# A nanobody against a bacterial SnoaL-like domain-containing protein

The nanobody covered a patch of helix and loop on a bacterial SnoaL-like domain-containing protein. One helical stretch presented a glycine, a glutamate and a tryptophan, with a tyrosine and a leucine on a nearby loop and a methionine close to the C-terminus.

Target sequence: MRRKIIEQFVEAINQQNVPQLIEMMAEDFQFIDTYGKSENKEAMKSGWPGYFEWFPDYQIEIEEYLANESCAVLIGRASGSYLGQAEKQWALPAAWKVVAADQQIKIWQVFCDSKKQLDSMK

Starting nanobody: QWQLVESGGGLVQAGGSLRLSCTASGFTFPPPIMGWYRQTAGNEREWVAQINSSGASMYADSVKGRFTISRDNAKNTVYLQMNSLKPEDTAVYYCAAKVRSGRRGRYNLYWGQGTPVTVSS

A model of the two together, with the target as the first chain:
């Protein structure tokens, strides 16, 4: 059940379905970026659409799902293009730590080297 | 008919500060992405900073720690606070707006007329 909820959240990200993302986020939700900065649910109501403004074609491909009693770790790749421009395309290996409970996502934490993504925005 | 109107440029001594403003009007929807570019004579425009509708911002390496971009969505205005100015910051500063022109993958880029900044040594 936890895995299916996490897979649904990934699918909502890949569809840029902000209403679904907000519905699936717990009231105590935390997004933790690759620098360790945390954003709560209220901040991420604007953070998700803002991110998709930069990368309207953002995609996550999950290659491995690892889990214990408290969390899951997703290993895979992320990709996108700055403003959807083909010459500004980037792709990165990435991992995510995910905590899910009560049919909702409580923590979405990203681990990647974001340099290629940031460089595409210049 | 859209407009991007810059203000706040001028002459300042090295080490000084200026605050640039850019107000967007006449767009069907407020531009989701706005930013600043600068240009010196004989060179291409150089990206300086940009900000999305949520306030997330990015900066060129040459200005990080000295410049801060911000926006007031209610006024459709973006600001560039420029501190610790150096002679090499001398340029014409252009406001830019990036507005989605369809469902996906297309943005139109709109420019202001530019506001000159001169930093004297």
């Amino acid at each position: 059940m936890r895995r299916k909820i996490i897979e649904q959240f990934v699918e909502a990200i890949n569809q840029q379905n902000v209403p679904q993302l907000i519905e699936m986020m717990a009231e105590d939700f935390q997004f933790i970026d690759t620098y360790g900065k945390s954003e709560n649910k209220e901040a991420m109501k604007s953070g998700w659409p803002g991110y998709f403004e930069w990368f309207p074609d953002y995609q996550i491909e999950i290659e491995e799902y690892l889990a214990n009693e408290s969390c899951a770790v997703l290993i895979g790749r992320a990709s996108g293009s700055y403003l959807g421009q083909a010459e500004k395309q980037w792709a990165l290996p990435a991992a995510w730590k995910v905590v899910a409970a009560d049919q909702q996502i409580k923590i979405w934490q990203v681990f990647c080297d974001s340099k290629k993504q940031l460089d595409s925005m210049k | 008919q859209w407009q991007l109107v810059e203000s706040g440029g001028g002459l300042v001594q090295a080490g000084g500060s200026l605050r640039l403003s850019c107000t967007a009007s006449g767009f069907t929807f407020p531009p989701p992405i706005m930013g600043w570019y600068r240009q010196t004579a004989g060179n291409e425009r150089e990206w300086v900073a940009q900000i999305n509708s949520s306030g997330a911002s990015m900066y060129a390496d040459s200005v990080k720690g000295r410049f801060t971009i911000s926006r007031d969505n209610a006024k459709n205005t973006v600001y560039l606070q420029m501190n610790s100015l150096k002679p090499e910051d001398t340029a014409v500063y252009y406001c830019a707006a990036k507005v989605r022109s369809g469902r996906r993958g297309r943005y139109n880029l709109y420019w202001g007329q530019g506001t000159p900044v001169t930093v004297s040594s």

All structures were computer models, and the effects on binding were predicted from them rather than measured. Residues are numbered sequentially along each chain, not by an antibody scheme. Every substitution was made in the binder, and each variant was compared with the template, meaning the best design up to that point.

## Variant 1: Gln50Trp

I'd call Gln50Trp a predicted loser for binding. In CDR2, Gln50 had rested against target Trp54 and Tyr82, hydrogen-bonding to that tyrosine and to the backbone of target Met121. The variant could not be placed reliably, perhaps because an indole is a bulky, less versatile replacement for an amide. The starting design remained the template.

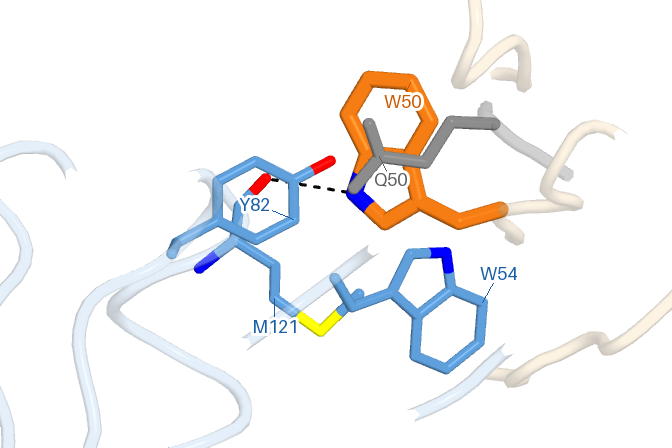
Gln50Trp, with the old side chain in gray, the new one in orange, and target Trp54, Tyr82 and Met121 in blue. The close-ups each come from a single predicted structure, whose polar contacts are dashed; the text counts only contacts that most of the models share.

## Variant 2: Ser57Thr

With Ser57Thr, modelled binding moved upward. This CDR2 serine had made no steady contact, and threonine only grazed target Trp54. Nearby, binder Ala56 gained packing against target Gly50 and Trp54, and binder Asn52 against target Glu53, while binder Ser54 lost its packing on target Ser46. The branched side chain may have helped by reseating the loop. This variant became the template.

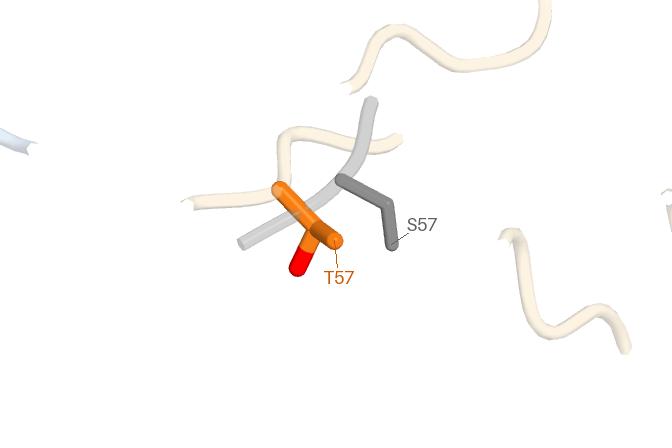
Ser57Thr, with no target residue close enough to draw.

## Variant 3: Pro32Ser

Once Pro32Ser was in the sequence, predicted affinity was higher. Proline and serine both just brushed target Glu53 from CDR1, so the contacts did not explain the gain, although removing the ring may have relaxed the backbone. Ser32 was carried forward.

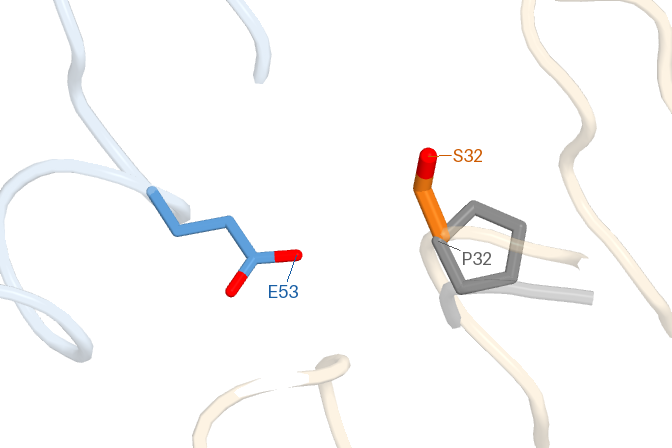
Pro32Ser beside target Glu53.

## Variant 4: Asn52Ala

With Asn52Ala, the binder was expected to hold the target far less avidly. The CDR2 asparagine had hydrogen-bonded to the backbone of target Gly50 and lain against target Glu53 and Trp54. The variant gave no dependable pose. A methyl group cannot make that bond, which may have mattered in this particular template. The variant was set aside.

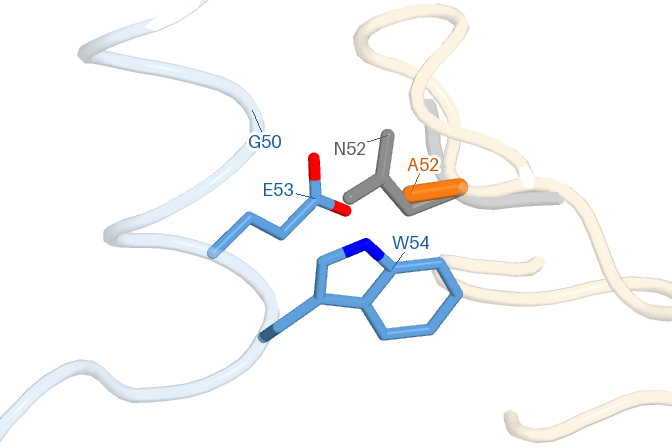
Asn52Ala laid onto the template's pose, with target Gly50, Glu53 and Trp54.

## Variant 5: Ser53Thr

Computed affinity after Ser53Thr stood far below the template's. Ser53, in CDR2, had hydrogen-bonded to target Glu53 through both backbone and side chain. Threonine keeps the hydroxyl, so I suspect its extra methyl disturbed a tight fit around the carboxylate, but the model was too uncertain to show this. Serine stayed.

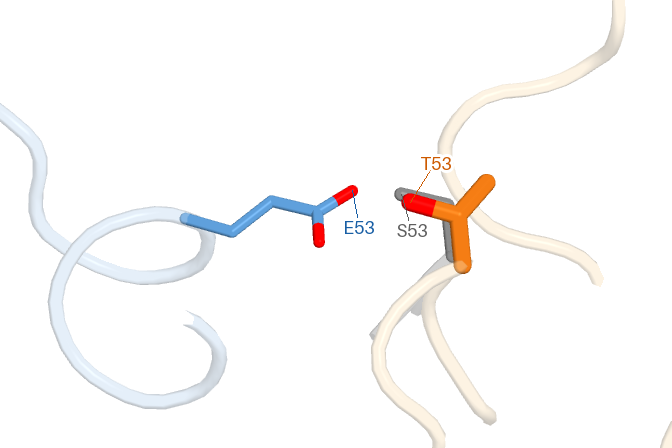
Ser53Thr superimposed on the template's pose, with target Glu53.

## Variant 6: Pro31Ser

I'd count Pro31Ser a winner for predicted binding. Neither residue at this CDR1 position touched the target steadily, though a hydrogen bond appeared elsewhere, between binder Lys64 and target Tyr35. The benefit was presumably indirect. Ser31 joined Ser32 and Thr57 in the template.

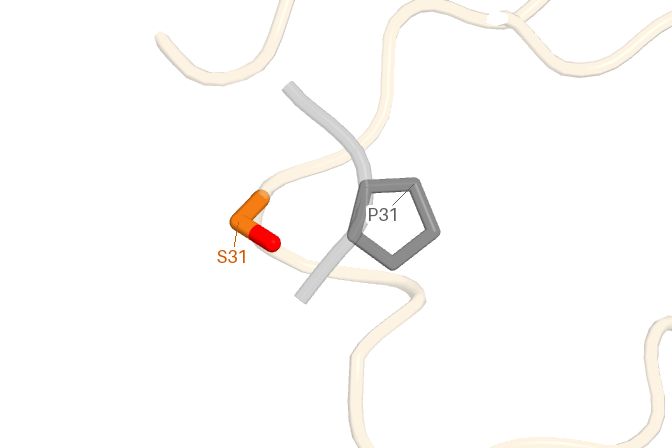
Pro31Ser, with no target residue near enough to show.

## Variant 7: Ile33Leu + Tyr107Thr

After Ile33Leu + Tyr107Thr, modelled binding moved sharply downward. Ile33 in CDR1 had packed against target Trp54 and Leu83, and Tyr107 in CDR3 against the same leucine. No trustworthy pose emerged. Reshaping one side chain and shrinking the other may have loosened this hydrophobic cluster, but this variant could not apportion the blame. Neither was kept.

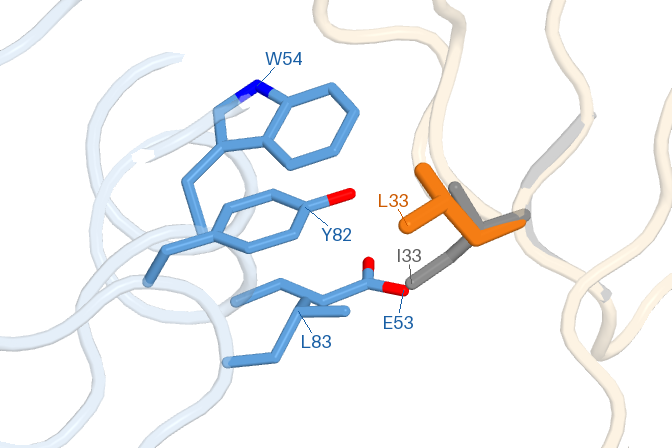
Ile33Leu laid onto the template's pose, with target Glu53, Trp54, Tyr82 and Leu83.

## Variant 8: Asn52Val

With Asn52Val in place, predicted affinity was much lower. Valine has no amide to offer the backbone of target Gly50, and its branched shape may have fitted poorly so near the helix. Without a reliable pose, that remained an inference. The template was unchanged.

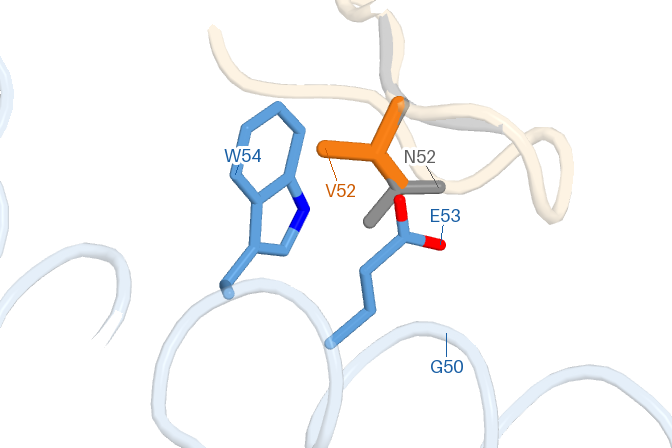
Asn52Val overlaid on the template's pose, with target Gly50, Glu53 and Trp54.

## Variant 9: Asn52Leu + Met58Ile

Carrying Asn52Leu + Met58Ile, the nanobody was predicted to bind far less avidly. Leucine removed the amide that had bonded to target Gly50, while isoleucine replaced a flexible CDR2 methionine lying against target Tyr51, Trp54 and Met121. The complex could not be modelled with confidence, and either change of shape might have been responsible. Both were dropped.

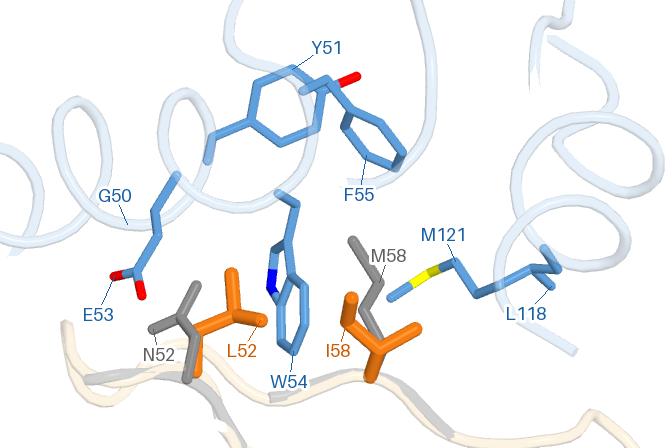
Asn52Leu + Met58Ile laid onto the template's pose, with target Gly50, Tyr51, Glu53, Trp54, Phe55, Leu118 and Met121.

## Variant 10: Gln50Trp

Gln50Trp, now made in the updated template, left computed affinity far below it. Tryptophan kept the packing on target Trp54 and the bond to the backbone of target Met121, against which it also packed. Elsewhere, binder Asp61 gained a hydrogen bond to target Tyr35. However, glutamine's packing and hydrogen bond with target Tyr82 both vanished. An amide can donate and accept hydrogen bonds whereas the indole NH only donates, so the broken bridge was a plausible cause. Gln50 stayed.

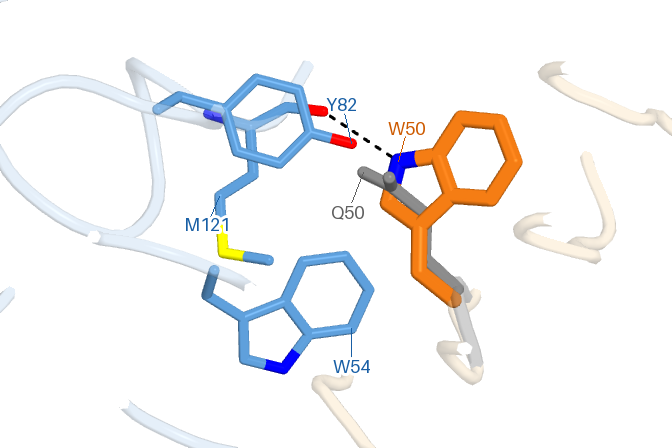
Gln50Trp among target Trp54, Tyr82 and Met121.

## Variant 11: Ser54Asn

I'd call Ser54Asn a heavy loser for predicted binding. In this template, binder Ser54 had hydrogen-bonded to target Glu53 through its backbone and its hydroxyl. Asparagine is also polar but may have been too large for this CDR2 turn. The variant found no convincing pose and was discarded.

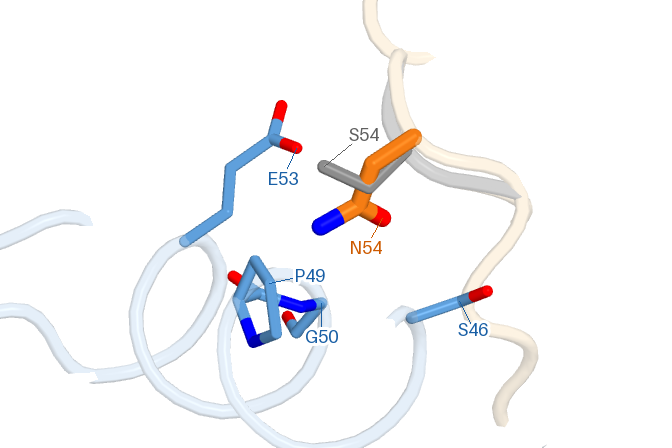
Ser54Asn superimposed on the template's pose, with target Ser46, Pro49, Gly50 and Glu53.

## Variant 12: Tyr107Thr

With Tyr107Thr alone, modelled binding moved steeply downward. The tyrosine had leaned on target Leu83, which a short threonine would probably struggle to cover, although no secure pose was available to check. This substitution could by itself have accounted for variant 7, leaving the effect of Ile33Leu unknown. Tyr107 was retained.

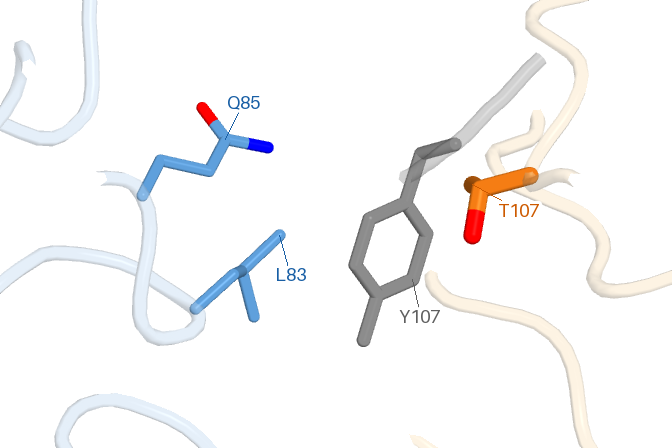
Tyr107Thr laid onto the template's pose, with target Leu83 and Gln85.

## Variant 13: Asn52Ala + Ser101Arg

Once Asn52Ala + Ser101Arg were in the sequence, predicted affinity was higher. Ala52 gave up the hydrogen bond to target Gly50 and nestled against that glycine and target Trp54. Position 101, in CDR3, made no steady contact as serine or arginine.

The surrounding contacts shifted. Binder Gln50 gained a hydrogen bond to target Trp54, binder Ile33 exchanged target Leu83 for Glu53, and binder Ser54 traded its bonds to that glutamate for a backbone bond to target Ser46.

Asn52Ala had fared badly alone, but in a template that still had Pro31. Arg101, Ser31 or both may therefore have made alanine acceptable, and the contacts did not reveal how. Both substitutions entered the template.

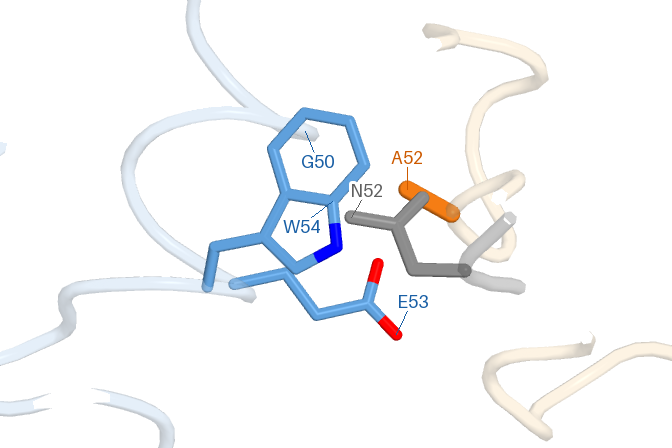
Asn52Ala facing target Gly50, Glu53 and Trp54.

## Variant 14: Ser31Arg + Ser32Asn

With Ser31Arg + Ser32Asn, the nanobody was expected to bind about as before. Ser31 had only skimmed target Glu53, and neither Ser32 nor the two replacements made steady contact. Binder Ser54 picked up packing on target Pro49 without evident benefit. These peripheral CDR1 positions seemed tolerant of larger polar residues, and the template kept its serines.

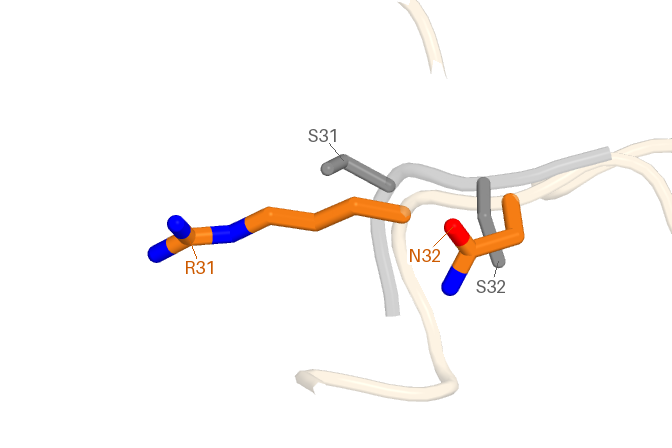
Ser31Arg + Ser32Asn, with no target residue close enough to draw.

## Variant 15: Met58Asp

Computed affinity after Met58Asp stood far below the template's. Methionine had packed against target Trp54 and Met121, and the aspartate variant could not be positioned reliably. A short carboxylate would probably lose that packing and be costly to bury against nonpolar groups. Met58 stayed.

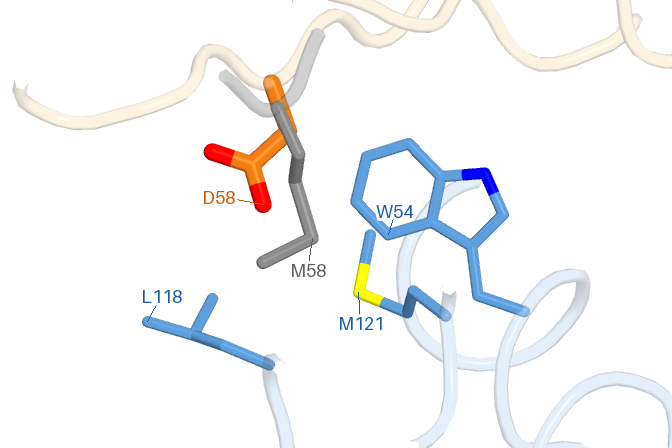
Met58Asp with target Trp54, Leu118 and Met121.

## The resulting design

The best design was variant 13, which carried Pro31Ser + Pro32Ser + Asn52Ala + Ser57Thr + Ser101Arg. Its predicted binding was far better than the starting design's, and its interface was modelled with confidence.

Final sequence: QWQLVESGGGLVQAGGSLRLSCTASGFTFPSSIMGWYRQTAGNEREWVAQIASSGATMYADSVKGRFTISRDNAKNTVYLQMNSLKPEDTAVYYCAAKVRRGRRGRYNLYWGQGTPVTVSS

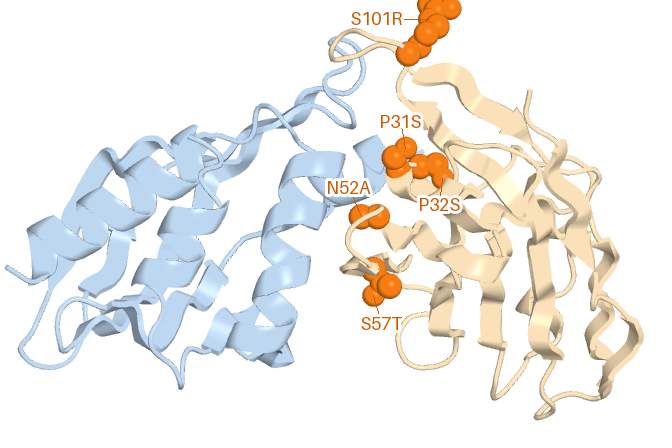
The whole final complex, with the target in pale blue, the binder in pale orange and the side chains that differ from the start as orange spheres.

## What this target wants from a binder

The predictions favored nonpolar cover for target Trp54, supplied by binder Ile33, Ala52, Ala56 and Met58, with hydrogen bonds around it. Glutamine at binder position 50 linked target Trp54, Tyr82 and the Met121 backbone. Small hydroxyl side chains suited the CDR2 turn, where binder Ser53 held target Glu53 and binder Ser54 reached target Ser46 and Gly50.

On one flank, the models preferred aromatic Tyr107 against target Leu83, alongside binder Lys98 bonding to target Tyr82. On the other, they placed binder Trp47 and Met58 against target Met121. Away from the core, they favored polar residues over proline at binder positions 31 and 32, and threonine at 57.

Position 52 depended on context: the predictions accepted asparagine, or alanine in a design that also had Ser31 and Arg101. They argued against valine there, and against Asn52Leu + Met58Ile as a pair. They also disfavored tryptophan at binder position 50, even modest extra bulk at 53 or 54, aspartate at 58 and a short threonine at 107.